Substitutions in a minibinder against the bacterial ribonuclease P protein component

Target, the protein component of bacterial ribonuclease P: MRIGDARLVKKSEFDQVFAENQRARTDSLIVMARPNRVGHARLGMVVPKRLLVRAVDRNRVKRCIRESFRLNLGELPACDFVVRLTDKPKPGEEARDLGRTLKRAGQRAMEKWPDVESLAQTTLNPDLPN

Starting design, a 67-residue minibinder: DEYEELQKIVDAIKAVIDKYNMSYEDGKEFISKVLDYFEDEDDDYYDIIFQAYNYLYEREQKEKEEQ

Predicted starting complex, target first:
Amino acid sequence: MRIGDARLVKKSEFDQVFAENQRARTDSLIVMARPNRVGHARLGMVVPKRLLVRAVDRNRVKRCIRESFRLNLGELPACDFVVRLTDKPKPGEEARDLGRTLKRAGQRAMEKWPDVESLAQTTLNPDLPN
Amino acid sequence: DEYEELQKIVDAIKAVIDKYNMSYEDGKEFISKVLDYFEDEDDDYYDIIFQAYNYLYEREQKEKEEQ
């Protein structure tokens, strides 16, 4: 399993997770999970400036999330995970409980959609009306 | 002020969804079309998009609980 392939980068990847997911929460994070076709877990992060104005603080949170994801990667299902900051974390608790929360969101996603074919397709077709 | 402008976008998306009483599926399509206009890939735009989809999610949950 290659860690470098485990990152969401495209808008469409984030969009699909936001549109169809199962979720779990910590005190400061929401985890959204959606099964994928790439065969391993991938991570996207959303750490908005309105919650942490300084870039150093946002980067610290992102590093904590990435490390928690990396440590749990072998136990996560083949889902795309998006982790979004919901509240300012206490220093040192940026990714508290995130490992089990990732597993819970992923478990819920796989229970809802036992295979990727059962997942409703919501991607816009540019040629379709409305 | 940057946050305030982003919030205006979220509020406008919600208002359109409400004005046309969009279904869950139509609302998702609408939000996705709005996303296509944003070429930025920063966290603040993704937060806007999350808030819009979360609004639809909350509407859908409320409809399932409707009495």

The site combines a nonpolar patch (target Phe14, Phe18 and Val46) with basic side chains (target Lys11, Arg23, Lys49, Arg50, Lys62 and Arg84). The starting binder meets it mainly with aromatic and acidic residues on its third helix. All structures and outcomes here are computed, so each verdict reflects a prediction and not a laboratory measurement. Each mutant is made from, and compared with, the best design so far, and substitutions always refer to the binder.

1. E2D with E41Y is expected to make little difference. Binder position 2 has no lasting target contact with either side chain. In a binder loop, Tyr41 rests against target Lys11, which Glu41 only grazes, but this brings no evident gain and the starting design is retained.

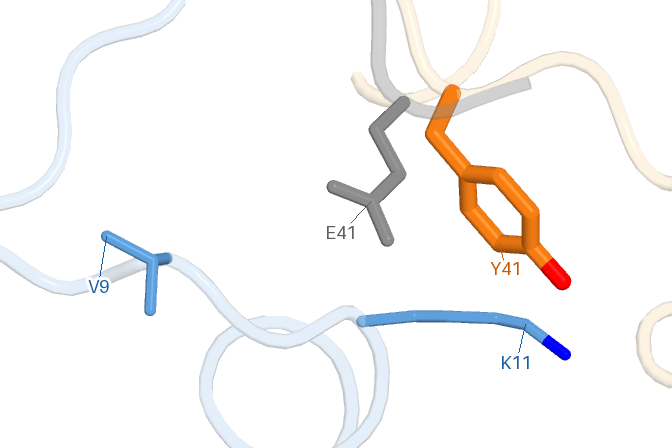
E41Y near target Val9 and Lys11, with the old side chain gray, the new one orange and target residues blue. Each close-up shows one of several predicted models, with close polar atoms joined by dashes; a bond that most other predictions lack is treated as absent in the text.

2. K33Y with Y53N is expected to hurt. On binder helix 3, Tyr53 hydrogen-bonds to target Asp15 and lies against Phe18 and Ala19, whereas binder Lys33 has no regular partner. Asparagine probably cannot cover the same surface, though the mutant's placement is too uncertain to confirm this.

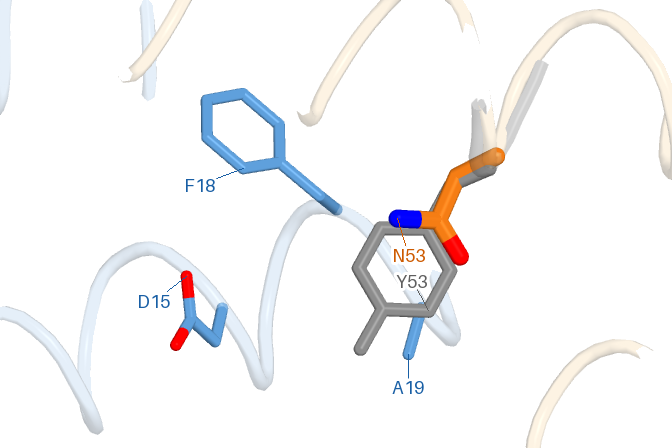
Y53N with target Asp15, Phe18 and Ala19.

3. Together, S32K, D43Y and Y46Q are expected to hurt. Binder Asp43 pairs with target Lys62 and hydrogen-bonds to the Val47 backbone, while binder Tyr46 sits among target Lys11, Phe14, Phe18 and Val46. Binder Ser32 only brushes target Asp15. No reliable complex emerges, but losing either the charge or the ring could be responsible.

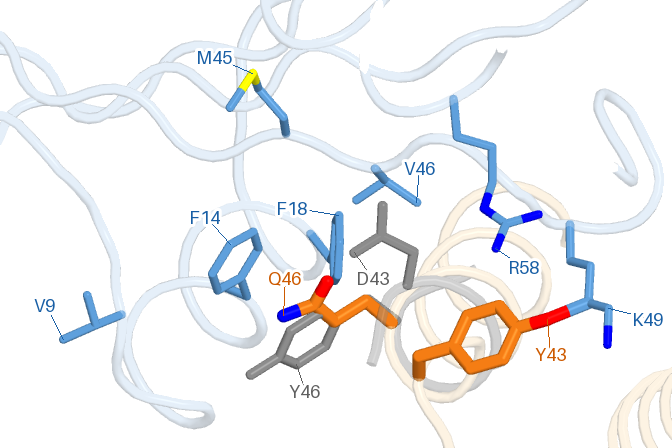
Y46Q and D43Y amid target residues including Phe14, Phe18, Val46 and Lys49.

4. The pair E29N and D47N is expected to hurt. Binder Asp47, on helix 3, touches target Pro48 and forms salt bridges with Arg50 and Arg84; binder Glu29 has no stable contact. The mutant cannot be placed with confidence, plausibly because asparagine keeps the shape of aspartate but lacks the charge that suits these arginines.

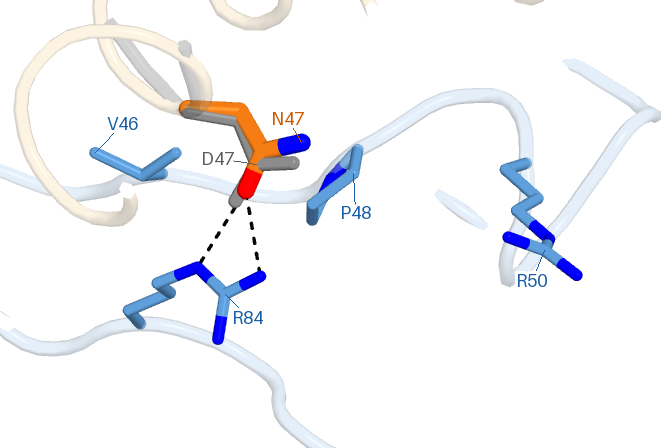
D47N with target Val46, Pro48, Arg50 and Arg84.

5. Y24G with D47A is expected to hurt greatly. Alanine removes the carboxylate facing target Arg50 and Arg84. Binder Tyr24 hardly reaches the target, but glycine there may loosen helix 2. The new contacts are unresolved, and both substitutions may contribute.

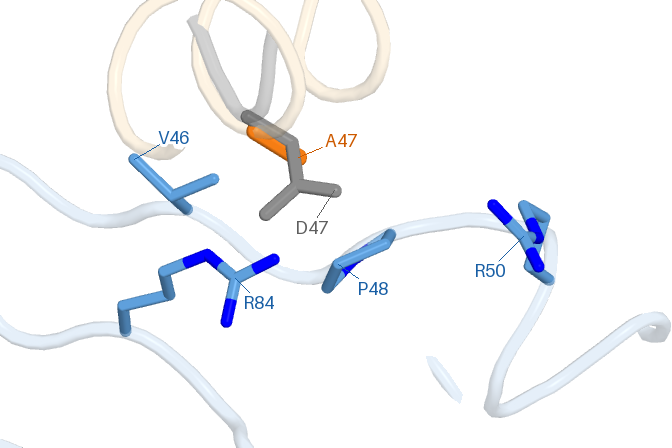
D47A beside target Pro48, Arg50 and Arg84.

6. Combining Y24F, K28S and D47P is expected to hurt severely. The new side chains cannot form the salt bridges of binder Lys28 to target Glu20, or of binder Asp47 to the target arginines. Proline may also distort helix 3, although no dependable arrangement is predicted.

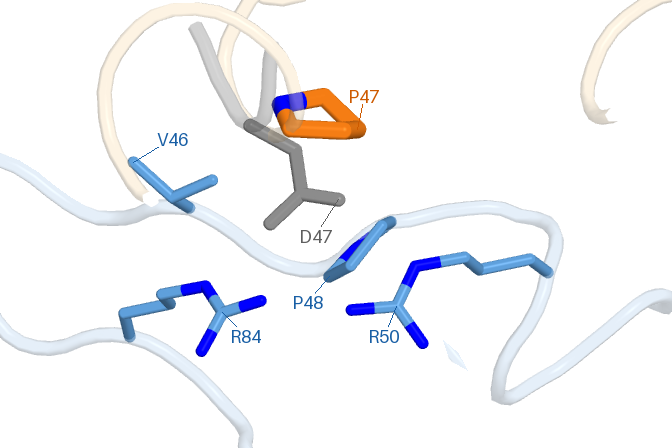
D47P, with the mutant overlaid on the earlier design's pose, near target Arg50 and Arg84.

7. E2N plus D47V is expected to hurt badly, and leaves the binder's position uncertain. Binder Glu2 has no persistent contact here, so the likelier cause is valine, a nonpolar residue and poor helix former, facing target Arg50 and Arg84.

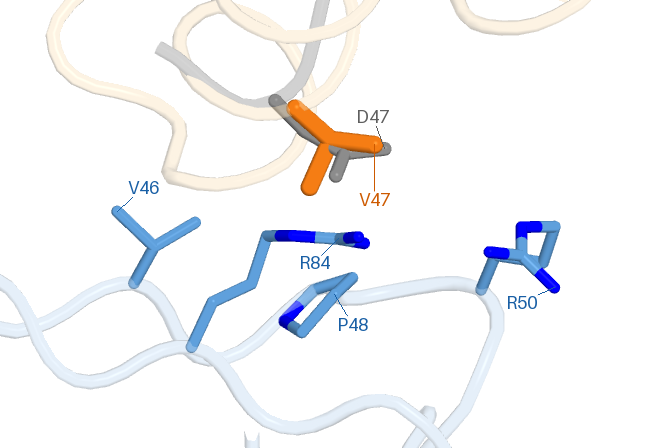
D47V with target Val46, Pro48, Arg50 and Arg84.

8. D40E, Y53A and N54D are jointly expected to hurt. Binder Asp40 has no regular partner, and binder Asn54 hydrogen-bonds to target Arg23, which aspartate could in principle also do. The mutant's contacts are unreliable, but as in mutant 2, suspicion falls on removing the Tyr53 ring from target Asp15, Phe18 and Ala19.

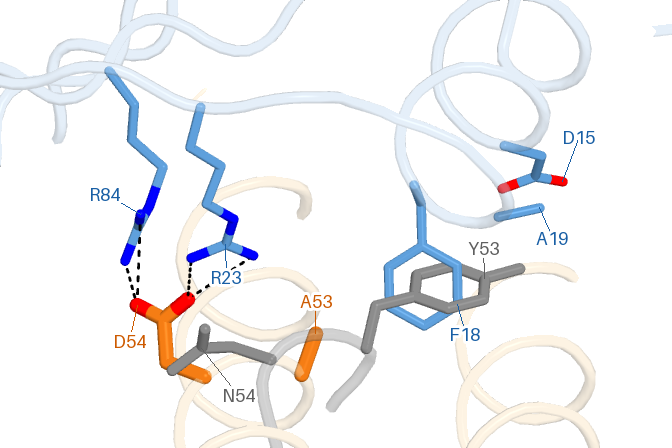
Y53A and N54D with target Asp15, Phe18, Ala19, Arg23 and Arg84.

9. E29K with Y46P is expected to hurt. Binder Glu29 does not engage the target, while proline at 46 takes an aromatic ring out of the nonpolar patch and removes a backbone hydrogen-bond donor. Y46P is therefore the more plausible cause, though the predicted complex is too doubtful to inspect.

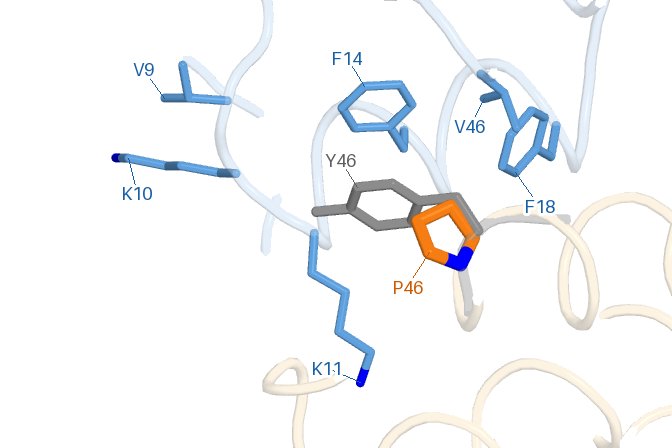
Y46P among target Lys11, Phe14, Phe18 and Val46.

10. D40E, Y46F and Y57K together are expected to help greatly. Binder Phe46 keeps the contacts of tyrosine with target Lys11, Phe14, Phe18 and Val46, and a ring without a hydroxyl may better suit this largely nonpolar setting. Binder Tyr57 lies against target Arg23, whereas Lys57 hydrogen-bonds to the target Phe18 backbone, though it brings a like charge near Arg23. Binder position 40 still has no lasting contact. Elsewhere, binder Asp36 gains a backbone hydrogen bond to target Lys11, and binder Lys28 loses its salt bridge to target Glu20. No single substitution can be credited, and all three pass into the best design so far.

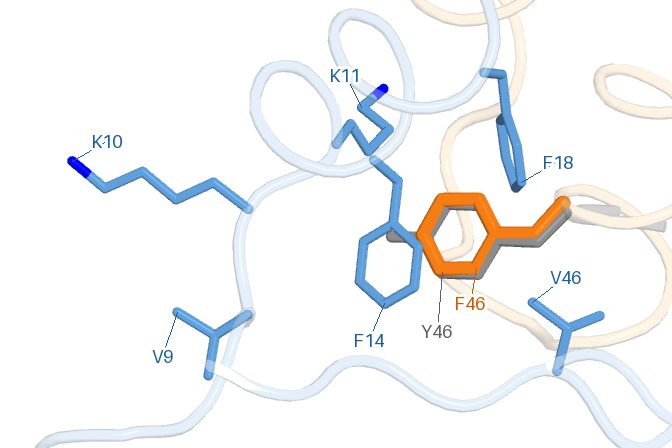
Y46F among target Lys11, Phe14, Phe18 and Val46.

11. S23K with N54E is expected to help. The hydrogen bond from binder Asn54 to target Arg23 becomes a salt bridge from Glu54, while binder loop position 23 remains without a steady partner. The added charge pairing is a reasonable explanation, though it is not tested alone. Both substitutions are carried forward.

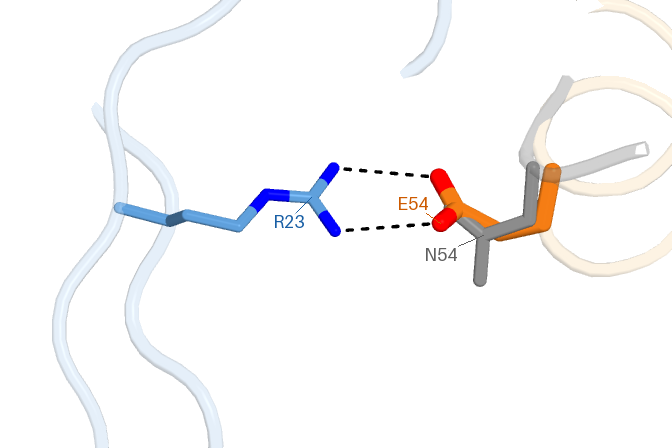
N54E beside target Arg23.

12. D47L with K57R is expected to hurt greatly. In the best design so far, binder Lys57 hydrogen-bonds to the backbone of target Phe18 and Ala19. Arginine might do likewise, whereas leucine at 47 cannot pair with target Arg50 or Arg84. This points to D47L, but there is no trustworthy model of the new contacts.

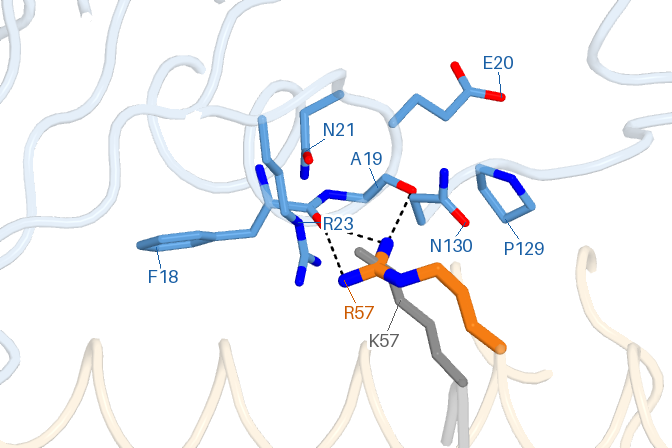
K57R near target residues including Phe18, Ala19, Glu20 and Arg23.

13. Introducing D44I and F50V is expected to hurt severely. Binder Asp44 leans on target Lys49 and hydrogen-bonds to its backbone, and binder Phe50 touches target Phe18, Met32 and Arg84. The isoleucine side chain cannot make that hydrogen bond, and two beta-branched residues may strain helix 3. Both ideas are tentative because the mutant has no well-defined placement.

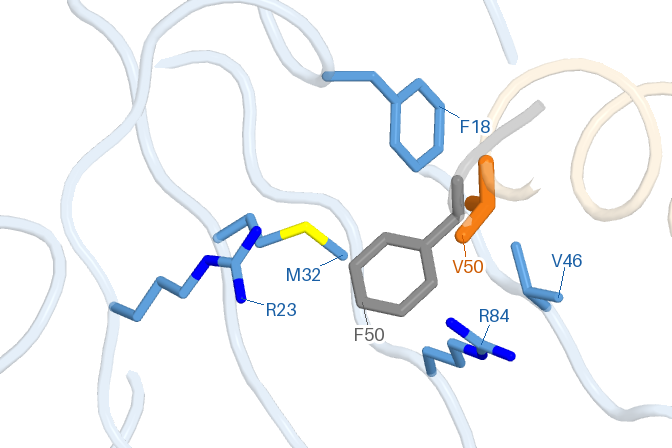
F50V with target Phe18, Arg23, Met32, Val46 and Arg84.

14. Y3E, F38L and D43E are expected to hurt badly as a set. Yet their contacts persist: binder Glu3 lies against target Arg50, binder Leu38 keeps a backbone hydrogen bond to target Lys11, and binder Glu43 still engages target Val46, Val47 and Lys62. Binder Phe46 does lose contact with target Val46, perhaps because the longer Glu43 shifts the helix. The contacts do not fully explain so large an effect.

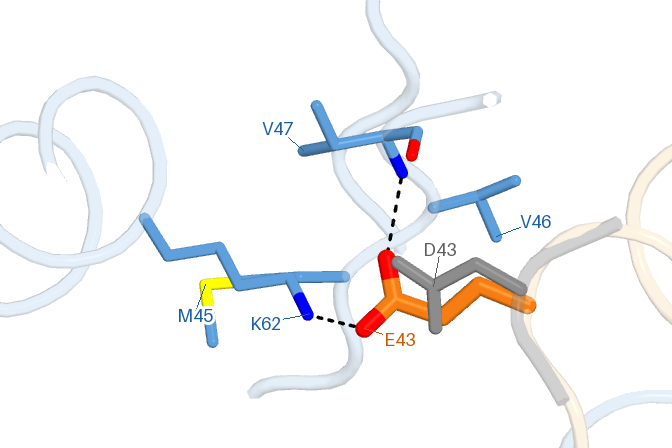
D43E with target Met45, Val46, Val47 and Lys62.

15. E29K with F50A is expected to help. Binder Ala50 gives up target Met32 but still touches Phe18 and Arg84, and binder Glu54 switches its salt bridge from target Arg23 to Arg84. A small, helix-favoring residue may make room for that pairing. Binder position 29 has no consistent contact before or after, though an indirect effect is possible. Both substitutions join the best design so far.

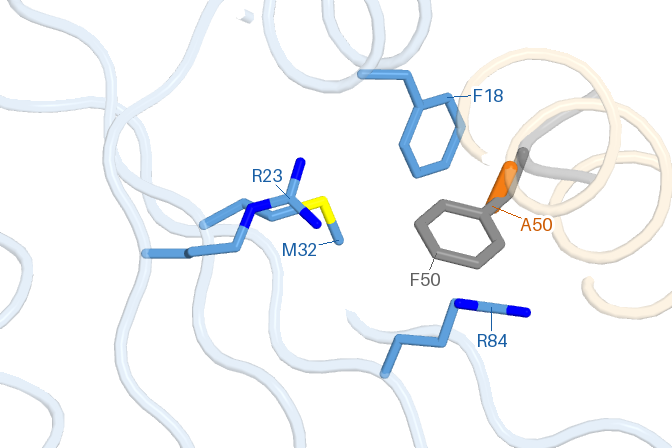
F50A with target Phe18, Arg23, Met32 and Arg84.

16. Y24F plus D47W is expected to hurt greatly. Binder Tyr24 now hydrogen-bonds to the backbone of target Ala19, and phenylalanine lacks its hydroxyl. Tryptophan at 47 offers target Arg50 and Arg84 bulk in place of charge. Either change may matter, and the resulting interface is uncertain.

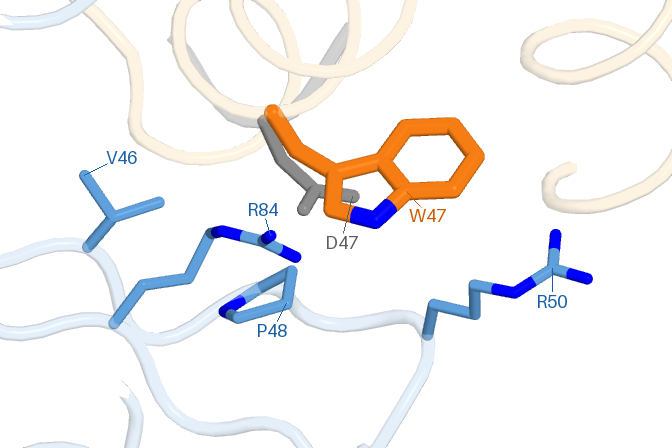
D47W beside target Pro48, Arg50 and Arg84.

17. The combination of E25Y, E41D and D47G is expected to hurt severely. Binder Glu25 only skims target Thr123, and binder Glu41 rests on target Lys11. The mutant yields no credible complex, most plausibly because glycine at 47 both forfeits the arginine salt bridges and makes helix 3 more flexible.

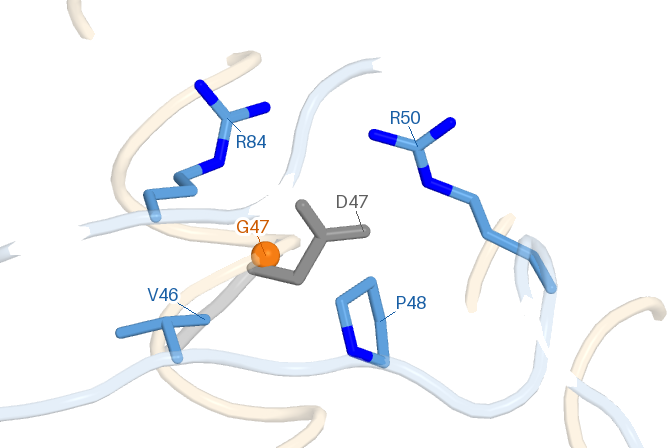
D47G, with the mutant overlaid on the earlier design's pose, near target Arg50 and Arg84.

18. E2K with D44N is expected neither to help nor to hurt appreciably. The salt bridge that binder Glu2 now makes with target Lys49 is lost. Binder Asn44 no longer leans on Lys49 but keeps the hydrogen bond to its backbone, suggesting that this bond matters more than charge at 44. Neither substitution is kept.

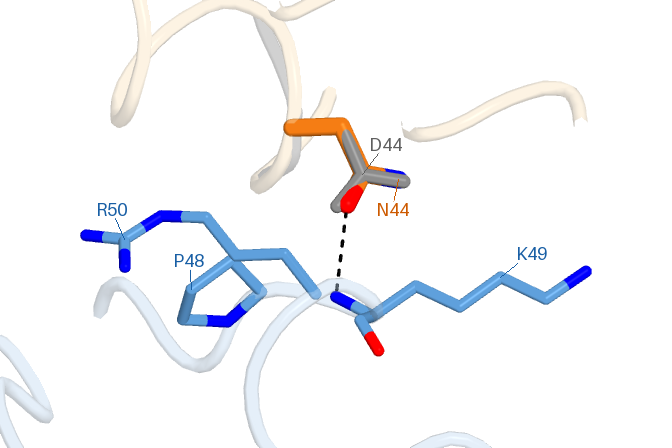
D44N with target Pro48, Lys49 and Arg50.

The best design overall is mutant 15, which carries S23K, E29K, D40E, Y46F, F50A, N54E and Y57K. Together these are expected to help greatly relative to the start, and the interface is predicted with confidence.

Final design: DEYEELQKIVDAIKAVIDKYNMKYEDGKKFISKVLDYFEEEDDDYFDIIAQAYEYLKEREQKEKEEQ

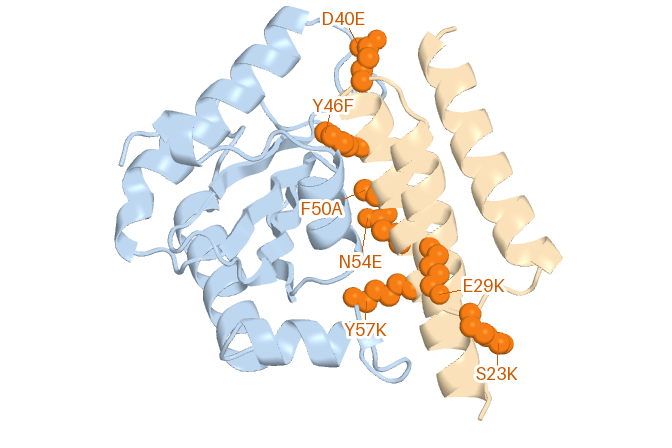
The whole final complex, with the target pale blue, the binder pale orange and side chains that differ from the start as orange spheres.

The predictions favor a binder helix that presents aromatic rings to the target's nonpolar patch and acids to the neighboring basic residues. The most consistent preference is for binder Asp47 against target Arg50 and Arg84: every mutant replacing it fares worse, although each also carries other substitutions. Binder Asp43 suits target Lys62 and the Val47 backbone, binder Glu54 can pair with target Arg23 or Arg84, and either aspartate or asparagine at 44 serves the target Lys49 backbone.

For packing, the predictions favor binder Phe46 against target Phe14, Phe18 and Val46, and binder Tyr53 across target Asp15, Phe18 and Ala19, while alanine suffices at 50. With the caveat that no substitution is tested alone, they argue against uncharged residues at 47, loss of the rings at 46 or 53, larger side chains at 43, and new proline, glycine or beta-branched residues on the contact face of helix 3.